# Reshaping a minibinder for calcium and integrin-binding family member 3

Let's begin with a tyrosine. It sits among the hydrophobic side chains of our target, human calcium and integrin-binding family member 3, offering both an aromatic ring and a hydroxyl that can form a hydrogen bond.

Here is the target: MGNKQTVFTHEQLEAYQDCTFFTRKEIMRLFYRYQDLAPQLVPLDYTTCPDVKVPYELIGSMPELKDNPFRQRIAQVFSEDGDGHMTLDNFLDMFSVMSEMAPRDLKAYYAFKIYDFNNDDYICAWDLEQTVTKLTRGGLSAEEVSLVCEKVLDEADGDHDGRLSLEDFQNMILRAPDFLSTFHIRI

And here is our starting binder, with 64 residues and three helices: QDESAERAEVLAYLLSQLPDFPDFSDEELDEFYDLQTELARAAIRDDADAFFETAEKIRKLINR

That tyrosine is Y115, and it hydrogen-bonds to the backbone of binder L15 in the first helix. The binder's next loop passes target F70 and F183, and its second helix follows the target from L135 to V148. All structures and binding outcomes here are computed estimates, and none has been measured. Each round makes swaps in the best binder so far, the incumbent.

## Round 1: E9->Y, S16->A, F21->M

We swap E9->Y, S16->A and F21->M, and predicted affinity holds level. Binder Y9 hydrogen-bonds to target H184, and M21 finds target N68, but A16 loses serine's contacts with target F179 and T182. The binder also shifts, so gains and losses may cancel. We keep the starting design.

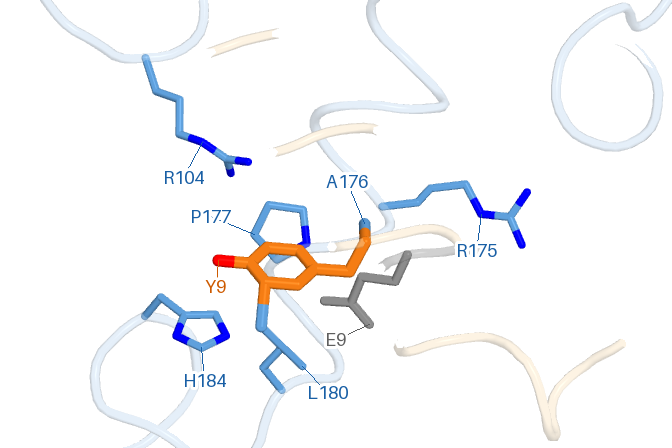
E9->Y near target P177, L180 and H184, with the old side chain gray, the new one orange and target residues blue. Throughout, dashed lines are the polar contacts of just the one model drawn; the text follows the consensus of the predictions, so the two can differ.

## Round 2: L18->M

The single swap L18->M is expected to enhance affinity. In the binder's loop, leucine touches target F70 and F183. Methionine keeps both and also reaches target I74 and I114, so its long, flexible side chain may exploit surroundings that leucine leaves unused. This becomes the incumbent.

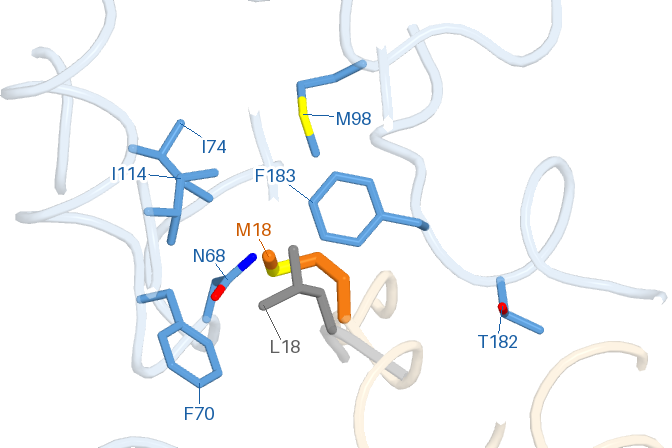
L18->M among target F70, I74, I114 and F183.

## Round 3: L15->V, P19->S, Q36->M

With L15->V, P19->S and Q36->M, predicted affinity decreases. The shorter valine keeps the backbone bond to target Y115 but trades target V152 and M172 for F169. Binder S19 loses a backbone bond to target N68, M36 loses a hydrogen bond to target L135, and the binder moves. Any of these could contribute, and we discard all three swaps.

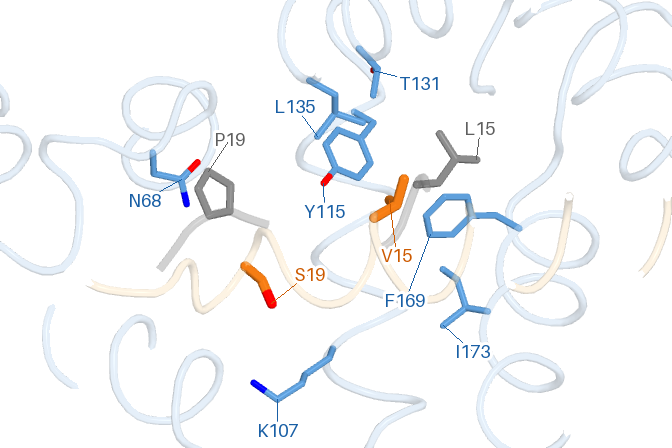
L15->V and P19->S with target N68, K107, Y115 and F169.

## Round 4: F21->M, P22->G, D23->N, Y33->H

Together, F21->M, P22->G, D23->N and Y33->H are expected to hurt. Binder M21 extends its contact from target D67 to N68 and P69, while positions 22 and 23 contribute little before or after. On the second helix, H33 gives up target T136 and bonds to the backbone of L135. The contacts offer no clear cause, though replacing proline with glycine may loosen the loop. The incumbent stays.

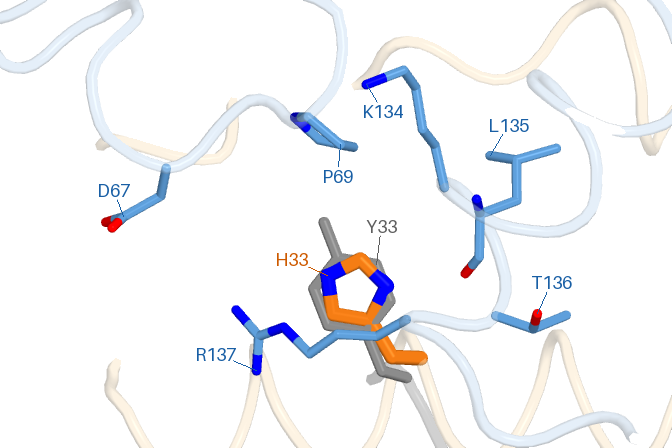
Y33->H beside target L135, T136 and R137.

## Round 5: A12->L, P19->N, D20->W

Next come A12->L, P19->N and D20->W, and predicted affinity falls. Binder D20 holds the target's tail through H184, I185 and a salt bridge to R186. Tryptophan turns instead to target D67, N68 and P69, while binder N19 takes up contacts with the tail. The bulkier L12 leaves target R175 and A176 for V152 and E155. This rearrangement may be costly, but we cannot single out a swap, and none is kept.

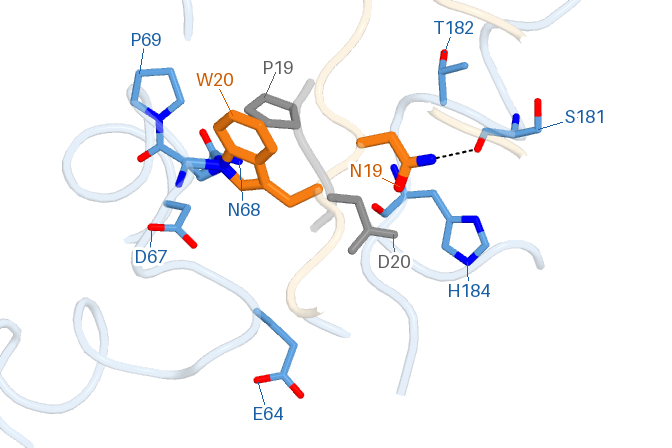
D20->W and P19->N with target D67, N68, T182 and H184.

## Round 6: M18->N

On its own, M18->N leaves predicted affinity about the same. Asparagine gives up target F70, I74 and I114 but keeps F183, bonds to N68 and pairs backbones with T182. Polar contacts apparently can stand in for hydrophobic ones here. We continue with methionine.

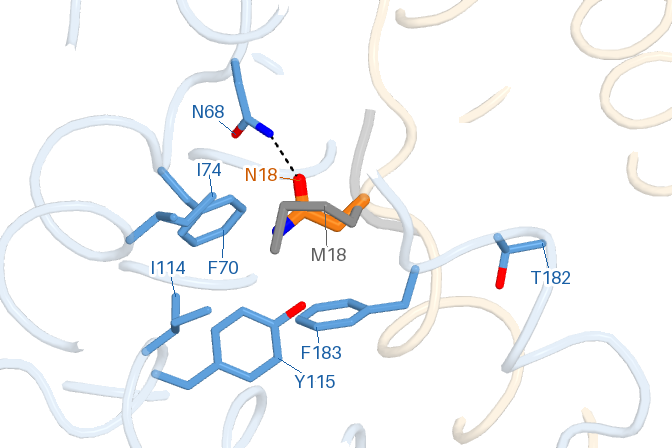
M18->N among target N68, F70, T182 and F183.

## Round 7: A12->E

Swapping A12->E is expected to reduce affinity. This first-helix alanine nestles against target M172, I173, R175 and A176. Glutamate gains a salt bridge to R175 and a hydrogen bond to the A176 backbone, but loses I173. Fitting a larger, charged group here probably costs more than those bonds repay. Alanine stays.

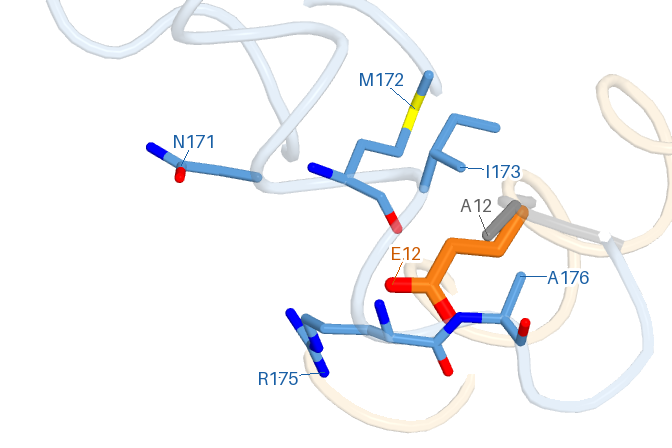
A12->E against target M172, I173, R175 and A176.

## Round 8: F21->N, A40->I, R41->N

When we combine F21->N, A40->I and R41->N, predicted affinity drops sharply. In the incumbent, F21 touches target D67, A40 rests against target L140, and R41 bonds to the backbone of target G139 and forms a salt bridge with E144. The variant cannot be placed reliably, so we have no new contacts to read. Crowding at position 40 and loss of the arginine are plausible causes. We keep the incumbent.

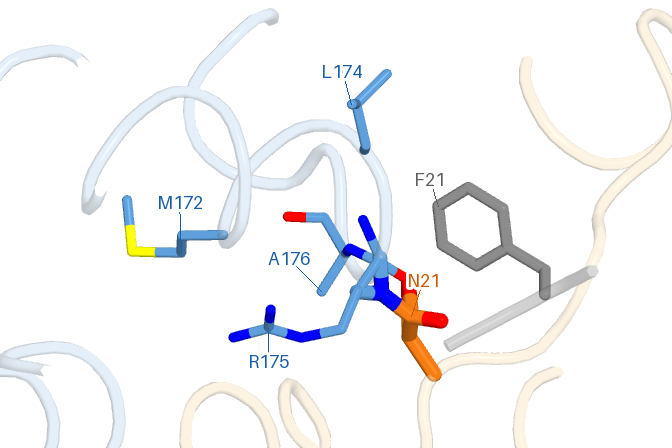
F21->N, with the old binder overlaid on the new pose, near target M172, R175 and A176.

## Round 9: L11->G, Q36->M, I62->A

With L11->G, Q36->M and I62->A, predicted affinity increases. Glycine largely surrenders leucine's contacts with target K151, V152 and E155, while the backbone of neighbouring binder V10 gains a bond to E155. Perhaps removing bulk lets the helix settle differently. Binder M36 lies against target L135 and T136 without glutamine's hydrogen bond, and position 62 loses only a glancing contact. We cannot apportion credit, and all three swaps enter the incumbent.

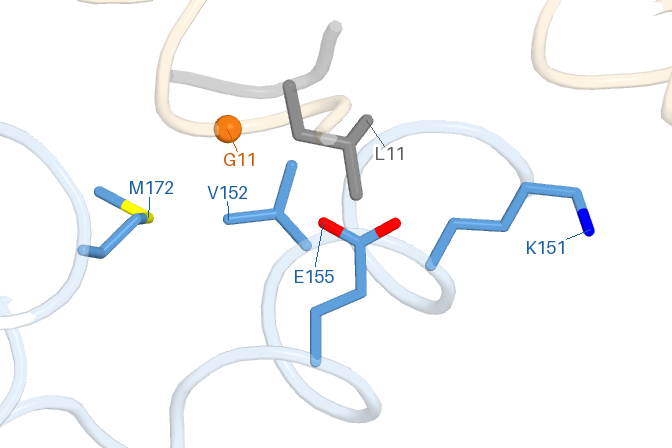
L11->G facing target K151, V152, E155 and M172.

## Round 10: A5->E, A12->S, Q17->Y, Y33->H

The set A5->E, A12->S, Q17->Y and Y33->H is expected to make little difference. Binder position 5 has no lasting contact either way. S12 keeps target M172 and A176 but loses R175, Y17 leans more fully on target T182, and H33 exchanges target T136 for a bond to the L135 backbone. These look like even trades, and the incumbent stands.

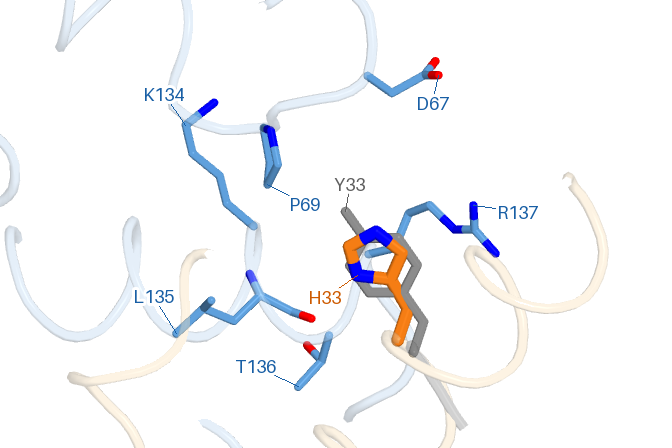
Y33->H with target L135, T136 and R137.

## Round 11: Y13->Q, L14->V, Y33->H

Now take Y13->Q, L14->V and Y33->H, which are expected to hurt. Binder Y13 rests on target P177, and glutamine loses that contact. Position 14 only grazes the target with either side chain, and H33 behaves as before. Aromatic rings sit well against proline, so losing that pairing is a reasonable suspect. Nothing carries forward.

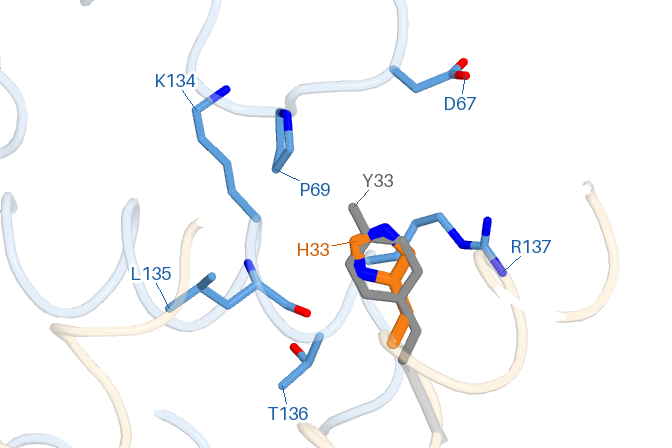
Y33->H alongside the target stretch from K134 to R137.

## Round 12: A8->K, M18->L, D20->E, Y33->W

After A8->K, M18->L, D20->E and Y33->W, predicted affinity decreases. Binder K8 gains bonds to target E155 and R175, but L18 loses target N68, I74 and the backbone pairing with T182 and H184. E20 keeps the salt bridge to target R186 without the bond to its backbone. W33 reaches target P69, while nearby binder D30 loses its salt bridge to target R137. The losses seem to outweigh the gains, and the incumbent remains.

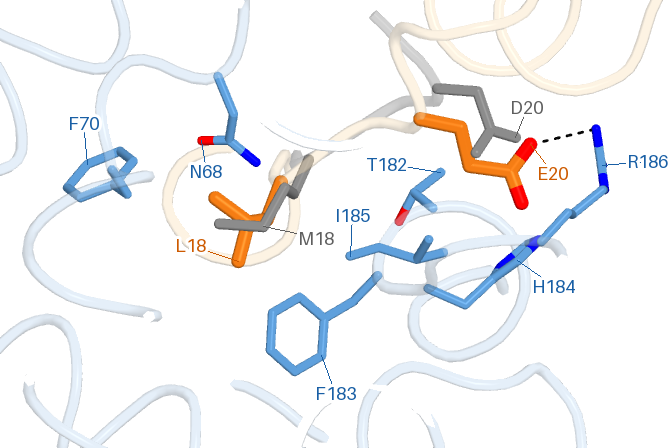
M18->L and D20->E with target F70, F183, H184 and R186.

## Round 13: A8->E, V10->M, L15->F

Making A8->E, V10->M and L15->F is expected to reduce affinity. Binder F15 keeps the backbone bond to target Y115 and adds hydrophobic contacts, including target L128, V132 and V152. M10 reaches target K151, and the E8 backbone bonds to target R175. Meanwhile, binder M18 loses target I74 and its backbone pairing with H184, so a disturbed loop may be the price. We set these swaps aside.

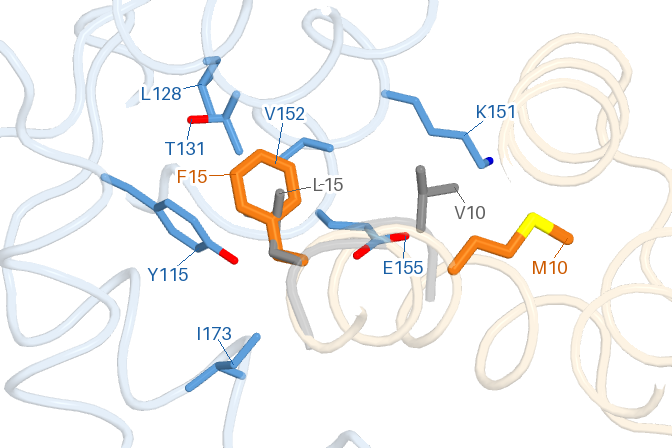
L15->F and V10->M among target Y115, L128, K151 and E155.

## Round 14: L15->F

What about L15->F alone? Predicted affinity is essentially unchanged, although the ring meets a broad patch including target Y115, L128, L135 and F169. Binder D20 loses hydrogen bonds to target H184 and R186, which may offset the gain. The previous round's decline therefore seems to involve the other swaps, alone or with phenylalanine. Leucine stays.

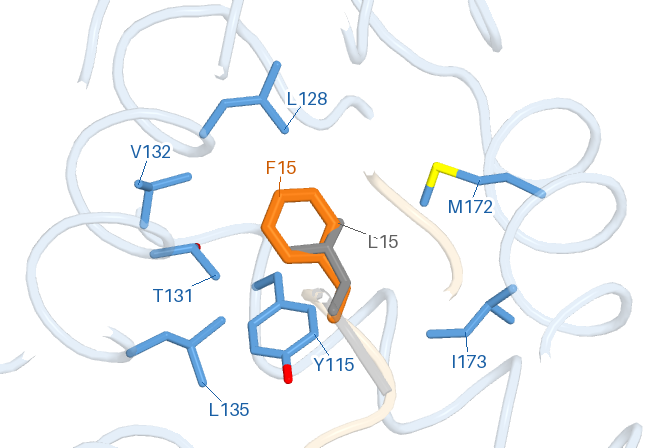
L15->F surrounded by target Y115, L128, V132, L135 and M172.

## Round 15: A12->S, Q17->Y, P22->S, Y33->H

Together, A12->S, Q17->Y, P22->S and Y33->H are expected to help slightly. Binder S12, Y17 and H33 repeat their round 10 contacts, and S22 keeps target P63 while releasing E64. Binder D20 loses its salt bridge to target R186, but pairs backbones with H184 and touches I185. Serine may let the loop adjust, although this set also differs from round 10 by omitting A5->E. All four swaps are kept.

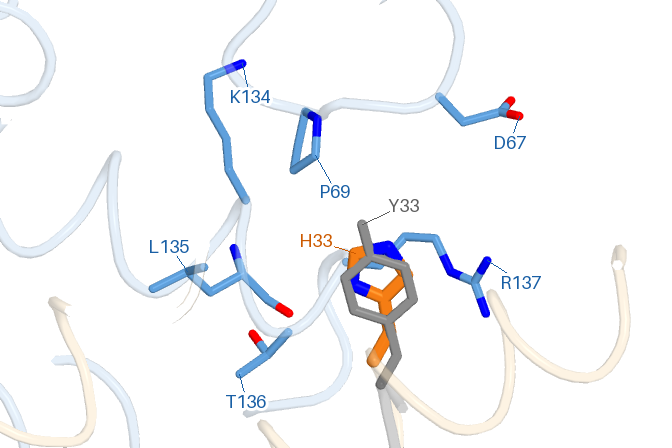
Y33->H next to target K134, L135, T136 and R137.

## What this target wants

The round 15 design is our best overall, with predicted affinity far above the start. It carries L11->G, A12->S, Q17->Y, L18->M, P22->S, Y33->H, Q36->M and I62->A, and its interface is modelled with confidence.

Here is its sequence: QDESAERAEVGSYLLSYMPDFSDFSDEELDEFHDLMTELARAAIRDDADAFFETAEKIRKLANR

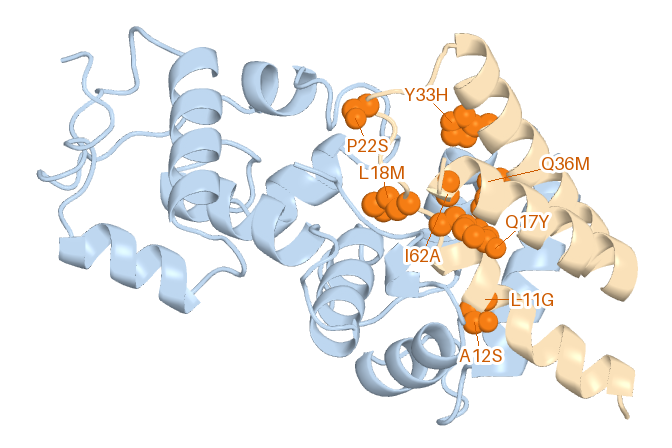
The whole final complex, with the target pale blue, the binder pale orange and side chains that differ from the start as orange spheres.

On the binder's first helix, the predictions favor small residues at 11 and 12, facing target E155 and M172, though the evidence for glycine at 11 comes from a combined swap. They favor designs that retain tyrosine at 13 against target P177. Leucine suffices at 15, where the backbone bonds to target Y115.

In the loop, they favor methionine over leucine at 18, near target F70 and F183, with hydrogen-bonding asparagine doing about as well as methionine. The favored designs also keep aspartate at 20, beside the target's tail.

Along the second helix and just beyond it, those designs pair binder D30, R41 and D46 with target R137, E144 and K151, respectively. They accept tyrosine or histidine at 33, and set nonpolar M36, A40 and I44 against the target's hydrophobic strip from L135 to V148.

The predictions argue against glutamate at 12 and, from combined swaps only, against tryptophan at 20 or adding bulk at 40 while removing the arginine at 41. They also caution against chasing contacts for their own sake, since neither an extra salt bridge nor a fuller pocket guarantees higher predicted affinity.